# Reshaping a nanobody against a barstar domain

The target was a barstar (barnase inhibitor) domain-containing protein from Ancylobacter, and the sequence used may be just one domain of it. The site lay across strands, loops and helices, mixing acidic side chains with exposed aromatic rings.

Target sequence: MGAVCGIEKQRTASMTALIPDWTEVAAFFEPDGRLRDLYVLDAGPDGWQAVIDGLRALDPPAVFEIDGEPGLMPDRIEDVFAVWKRASPSLRWHAGNVVINLHFFRSDDIEFDIDPSDVCEPEDWQALGRFMLWLAGRAQRPVILTPENKPDDILLFCRGAGAAIEVNLTTED

Starting nanobody (VHH, 113 residues): DVQLQASGGGSVQAGGSLRLSCVASQNISRLKFMGWYRQVPGSQRERVALIPHRETFYAGSVEGRFTISRDNAKNSIYLQMNNLKPEDSAVYYCRAFRRHNYWGQGTQVTVSS

A model of the two together, with the target as the first chain:
Amino acid sequence: MGAVCGIEKQRTASMTALIPDWTEVAAFFEPDGRLRDLYVLDAGPDGWQAVIDGLRALDPPAVFEIDGEPGLMPDRIEDVFAVWKRASPSLRWHAGNVVINLHFFRSDDIEFDIDPSDVCEPEDWQALGRFMLWLAGRAQRPVILTPENKPDDILLFCRGAGAAIEVNLTTED
Amino acid sequence: DVQLQASGGGSVQAGGSLRLSCVASQNISRLKFMGWYRQVPGSQRERVALIPHRETFYAGSVEGRFTISRDNAKNSIYLQMNNLKPEDSAVYYCRAFRRHNYWGQGTQVTVSS
Repeated sequence: MGAVCGIEKQRTASMTALIPDWTEVAAFFEPDGRLRDLYVLDAGPDGWQAVIDGLRALDPPAVFEIDGEPGLMPDRIEDVFAVWKRASPSLRWHAGNVVINLHFFRSDDIEFDIDPSDVCEPEDWQALGRFMLWLAGRAQRPVILTPENKPDDILLFCRGAGAAIEVNLTTED
Repeated sequence: DVQLQASGGGSVQAGGSLRLSCVASQNISRLKFMGWYRQVPGSQRERVALIPHRETFYAGSVEGRFTISRDNAKNSIYLQMNNLKPEDSAVYYCRAFRRHNYWGQGTQVTVSS
């Protein structure tokens, strides 16, 4: 019964090769009462547009809300930010058991949050990792995972399309 | 589950000031954001101010007159409303977000000319 850990080494090679083992990242998801953020810094209008187009097409679909009520996401990012002038649009998506919320706080950066309590098994991490790889490809920019509201404190990063997720060894835990 | 209690509404003449308070039942440092919204009967609820950790946001119609602030020790946010105008009359609602949306009960603000 104590040998269950060895079984997880037999994951599929293509996605597993780009996503670190759960044992390498599990500490980052220890619940501490705070969220974790994903950022695409300096995405600009083109990066934002590519990301929202992708989020609209995900399976299962992302849910667009205005102040917590379901709504229709405008096609163009500039029209979403026009809504922002009077309301707070958001998107919610489920990567398996991991709930991912996207906020439209800034036009230069794209910010998501996740609850680390959703990431408690290797399969949860794999789902989140696949989202990070997908996001880096859509945005054509680095994706970083950080503690809540600390974009300078990078825990994990993906450099861009086709790149593996890496642990930031220069960050003190 | 987060419970929100808004207070501080009332009647004031144009040009006056009011300060709204919203107290949360949980540690607000653990919330993604909080904010103030307002609604006039027959209209959509509109965002007045929002305070995520990185910066504050205001509706254009209130910028320079209203200030949102946070006091983590008291689990509270505030809305300081200065130079009030009749068009600011509305029911004001507190909102918080952490994974789910939470709304407080409204507090009425009435500005007479």

All structures and binding outcomes here came from computed models of the complex, not from measurements. Residues are numbered sequentially along each chain, without an antibody numbering scheme.

In the starting model, the binder's K32 formed salt bridges with target D37, E111 and D113, while the CDR3 arginines R95, R98 and R99 met other acidic residues. CDR2 covered target W84 and F105, and framework residues Y37 and R47 added hydrogen bonds. Each candidate was built from, and compared with, the best design so far, called the reference.

## The CDR2 and CDR3 contact surfaces

The first candidate combined E55->Q and F57->Y in CDR2. E55 had formed a salt bridge with target R106, and F57 had rested against target W84 and F105. Predicted binding was essentially unchanged, so the starting design remained the reference. Q55 only grazed R106, while Y57 stayed against W84 and hydrogen-bonded to the backbone of F105. Either the salt bridge mattered little or the new hydrogen bond made up for it.

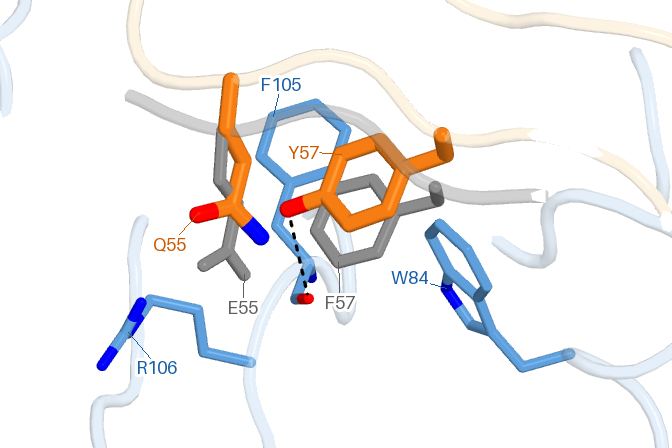
E55->Q and F57->Y near target W84, F105 and R106, with old side chains in gray, new ones in orange and target residues in blue. Here and below, any dashes link polar atoms that lie close in one sampled model; the text goes by what most predictions agree on, which may be fewer bonds.

In CDR3, N101->Y replaced a binder asparagine that lightly brushed target E65, D67 and G68. The substitution was predicted to impair binding severely and was dropped. The nanobody could no longer be placed reliably on the target, leaving no contacts to interpret. A large ring may not have fitted beside this acidic stretch.

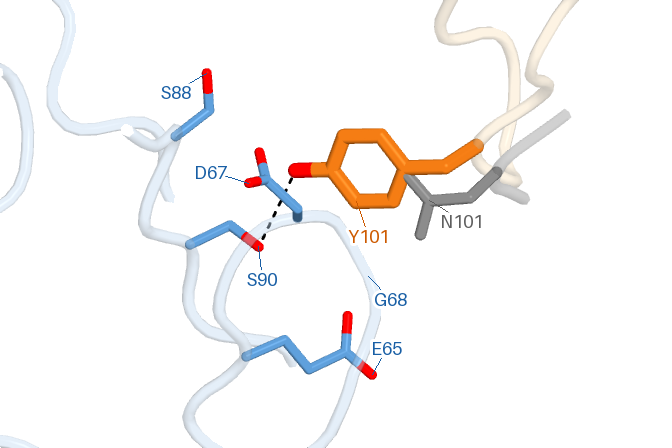
Binder N101->Y beside target E65, D67, G68, S88 and S90.

R98->E reversed a charge in CDR3. The arginine had hydrogen-bonded to the backbone of target G33, lain against R34 and L35, and formed a salt bridge with E148. This change was predicted to impair binding greatly, and the reference stood. No dependable model of the complex emerged. Glutamate cannot donate that hydrogen bond, and it was probably repelled by the surrounding acidic surface.

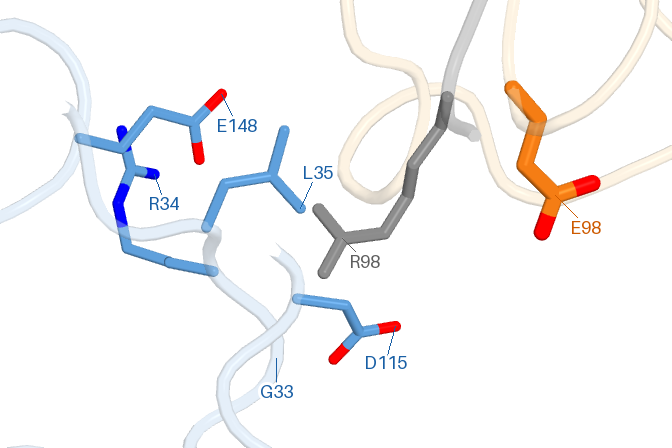
R98->E among target G33, R34, L35, D115 and E148.

The next candidate paired P52->M with H53->G in CDR2, where P52 had contacted target F105 and H53 had contacted target N149. Together they were predicted to impair binding, and neither was kept. The bound arrangement became uncertain. Removing a proline while adding a glycine may have loosened the loop, or the histidine's contact may have been missed, but the two effects could not be separated.

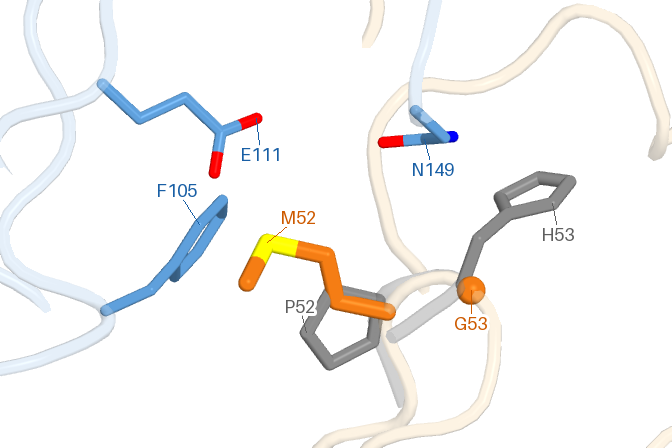
P52->M and H53->G, laid onto the reference's pose, near target F105, E111 and N149.

## The rim of the interface

L31->M in CDR1 came with N101->T in CDR3. Both old residues were peripheral, with L31 just reaching target E148 and binder N101 skimming target E65, D67 and G68. The pair was predicted to improve binding and became the reference. M31 still made only marginal contact with E148, as did T101 with D67 and G68. These contacts did not explain the gain, and neither substitution could be credited alone.

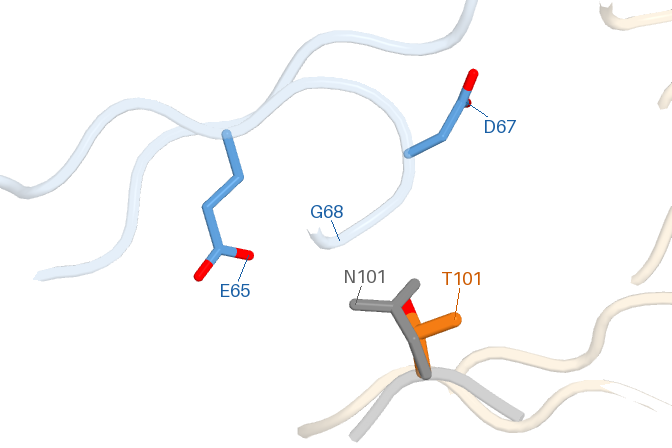
Binder N101->T beside target E65, D67 and G68.

E55->W put a large aromatic side chain in place of the glutamate that paired with target R106. It was predicted to impair binding sharply and was not retained. W55 lay against target F105 and R106, and the neighboring binder R54 lost its salt bridge to target D109. Because glutamine had been tolerated here alongside F57->Y, the bulk of tryptophan seemed a likelier cause than the missing charge alone.

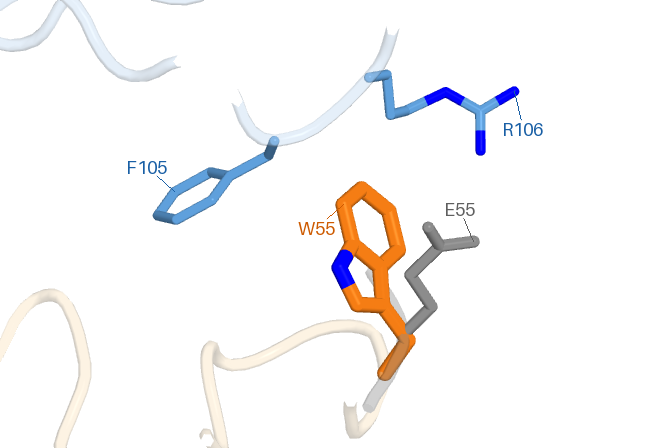
E55->W next to target F105 and R106.

Another candidate joined R54->W in CDR2 to F97->L in CDR3. R54 had bridged to target D109 while sitting near the like-charged R106, and F97 had leaned on the target's N101 and H103. The combination was predicted to impair binding heavily, so both were discarded. With no trustworthy placement of the binder, the cause stayed open. Tryptophan may have suited the charged surroundings poorly, or leucine may have been a poor replacement for a flat ring.

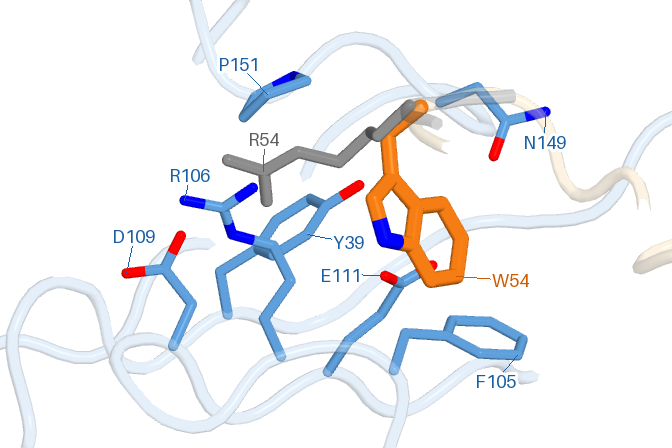
R54->W, laid onto the reference's pose, with nearby target residues including F105, R106, D109 and E111.

H100->N altered a CDR3 residue that had no consistent contact with the target. This candidate was predicted to improve binding and took over as the reference, carrying M31 and T101 with it. N100 made glancing contact with target R92, and framework W103 now settled against target D67. The benefit may have been indirect, with the smaller side chain letting the base of CDR3 sit more closely.

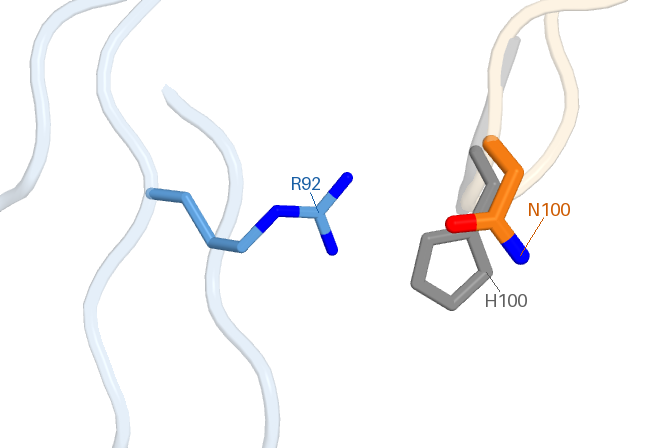
H100->N near target R92.

## Around target W84 and F105

F57->G removed the binder ring that had covered target W84 and F105. The loss was predicted to impair binding, and phenylalanine stayed. G57 made no lasting contact, and binder R47 lost its hydrogen bond to target S88, although R54 gained a salt bridge to target E111. That new pairing apparently could not offset the lost aromatic packing or the flexibility of glycine.

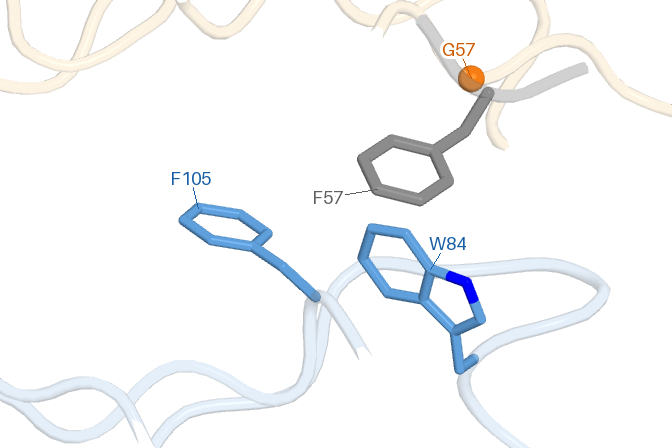
F57->G opposite target W84 and F105.

L50->Y enlarged another CDR2 side chain that lay against target W84 and F105. Tyrosine was predicted to impair binding and was set aside. Y50 still touched both rings, but binder P52 and F57 lost contact with F105, and K32 lost contact with target H103. The larger residue probably kept its own contacts at its neighbors' expense.

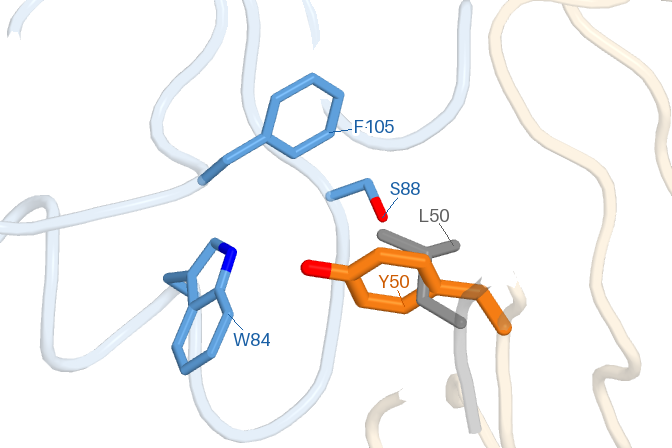
L50->Y with target W84, S88 and F105.

P52->R exchanged the proline resting on target F105 for a long, positively charged side chain. The exchange was predicted to improve binding, and R52 joined M31, N100 and T101 in the reference. The arginine kept the F105 contact while adding a salt bridge to target E111 and a hydrogen bond to target N149. Binder R99 also gained a backbone hydrogen bond to target N101 and packing against D115, and R54 no longer sat close to target R106. Binder L50 and F57 gave up their contacts with F105. Arginine probably suited this spot because its hydrocarbon stem could lie along the ring while its charged tip reached polar partners.

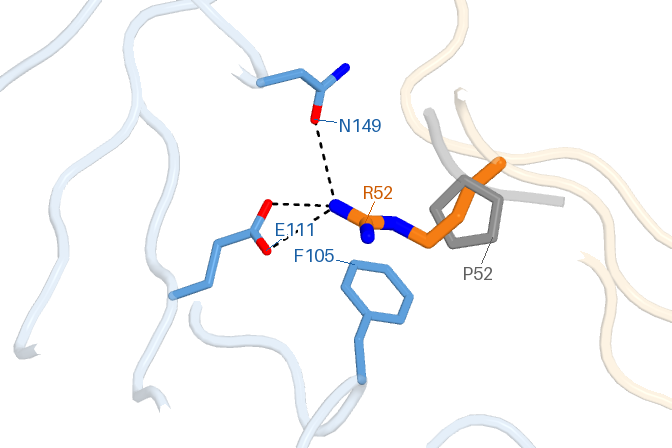
P52->R among target F105, E111 and N149.

L50->V shortened a leucine that by now only skirted target W84 and S88. The shorter residue was predicted to impair binding, so leucine was kept. V50 faintly touched S88 and binder F57 regained target F105, but framework hydrogen bonds disappeared, from Y37 to target D67 and from R47 to target S88. Since both tyrosine and valine disturbed other contacts, leucine's size and shape may have helped seat this face of the nanobody.

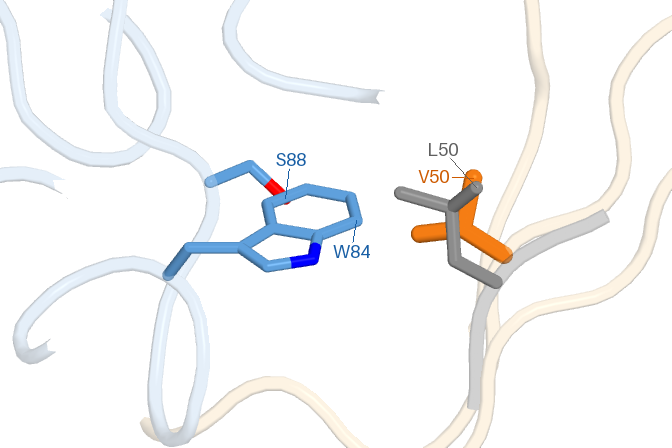
L50->V near target W84 and S88.

## The target's strands and their flanking loops

F97->H placed a smaller, more polar ring where phenylalanine had met the target's N101 and H103. Binding was predicted to stay about the same, and the reference was unchanged. H97 had no persistent target contact. Binder R99 gained a salt bridge to target D115 but lost its packing on V99 and its backbone hydrogen bond to target N101. The phenylalanine's contacts thus seemed dispensable here, perhaps because the salt bridge compensated.

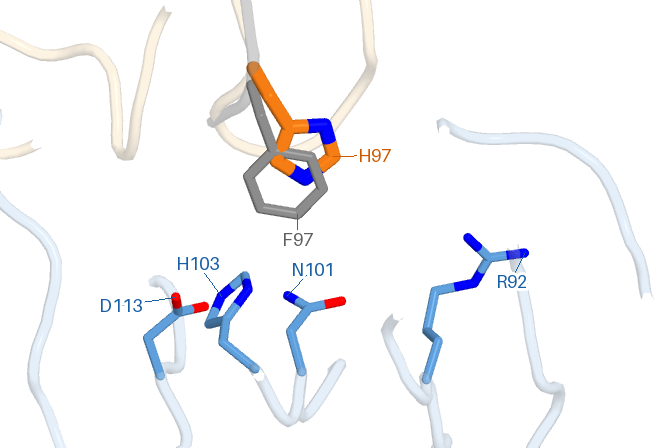
F97->H facing target R92, N101, H103 and D113.

L50->N was then combined with R98->M. L50 had been in slight contact with target W84 and S88. In this reference, R98 hydrogen-bonded to the backbone of target G33, lay on L35 and formed a salt bridge with D115. The double substitution was predicted to impair binding drastically and was rejected. It yielded no reliable bound structure. Methionine can make neither of those polar interactions, so the result fitted a need for arginine at position 98, although N50 may have contributed.

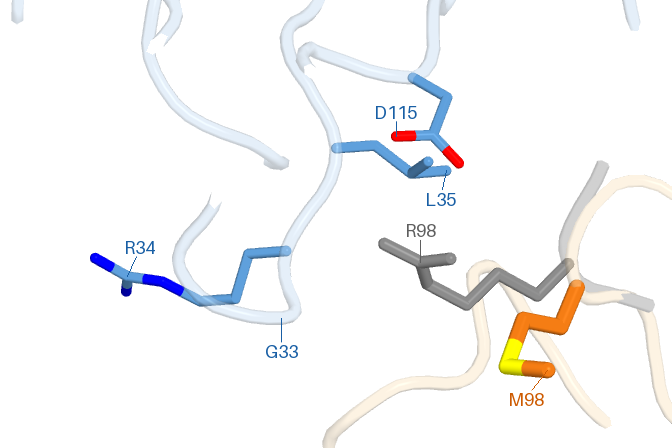
R98->M among target G33, R34, L35 and D115.

R52->M and H53->G were made together. R52 had engaged target F105, E111 and N149, and H53 had also rested on N149. This pairing was predicted to impair binding, and the reference held. M52 retained only the F105 contact, and G53 had no stable partner. Binder K32 traded packing on target H103 for E148, and E55 lost its salt bridge to target R106. Losing arginine's polar contacts was a plausible cause, but H53->G was never tested alone.

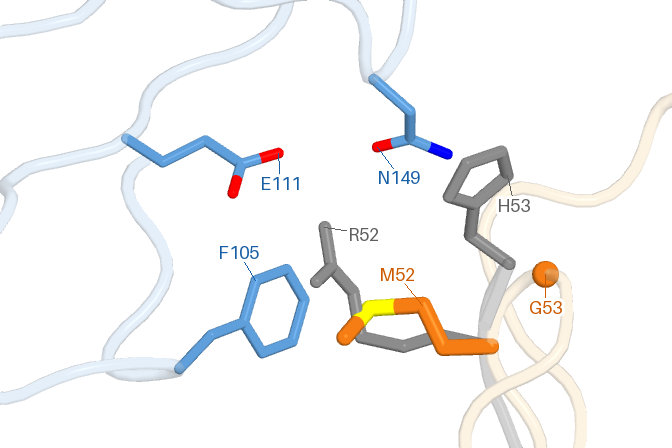
R52->M and H53->G near target F105, E111 and N149.

F57->W widened a binder ring that now lay against target W84 alone. It was predicted to leave binding much as it was and was not adopted. W57 reached both W84 and F105, while binder E55 lost its salt bridge to target R106. Together with the tyrosine and glycine results, this suggested that having a ring at position 57 mattered more than which ring it was.

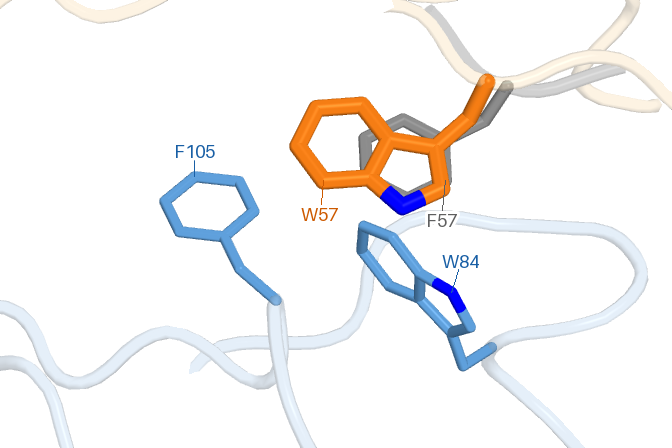
F57->W opposite target W84 and F105.

## The interface as a whole

The best design overall carried L31->M, P52->R, H100->N and N101->T. Together these substitutions were predicted to improve binding greatly over the starting nanobody, and the interface was modelled with confidence.

Final nanobody: DVQLQASGGGSVQAGGSLRLSCVASQNISRMKFMGWYRQVPGSQRERVALIRHRETFYAGSVEGRFTISRDNAKNSIYLQMNNLKPEDSAVYYCRAFRRNTYWGQGTQVTVSS

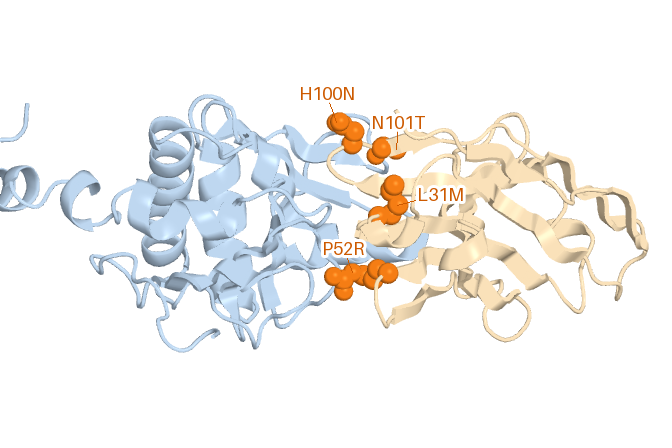
The whole final complex, with the target in pale blue, the binder in pale orange and the side chains that differ from the start as orange spheres.

Against this target, the predictions favored long, positive binder side chains aimed at acidic residues. K32 met target D37, E111 and D113, while R52 met E111, R95 met D67, R98 met D115 and R99 met D118. Single substitutions supported arginine at positions 52 and 98. The others were never varied, so their importance rested on modelled contacts alone, as did that of F33 against target F105 and of the hydrogen bonds from framework Y37 and R47.

Near target W84 and F105, the models preferred an aromatic ring at binder position 57 and leucine at 50. At the edge of CDR3 they favored compact polar residues, namely asparagine at 100 and threonine at 101, the latter tested only with M31. Histidine was tolerated at 97, as was glutamine at 55 alongside Y57.

The predictions argued against a negative charge at binder position 98, bulky rings at 50, 55 or 101, a shorter side chain at 50 and glycine at 57. They also disfavored W54 with L97, M52 with G53, and N50 with M98, though only as pairs.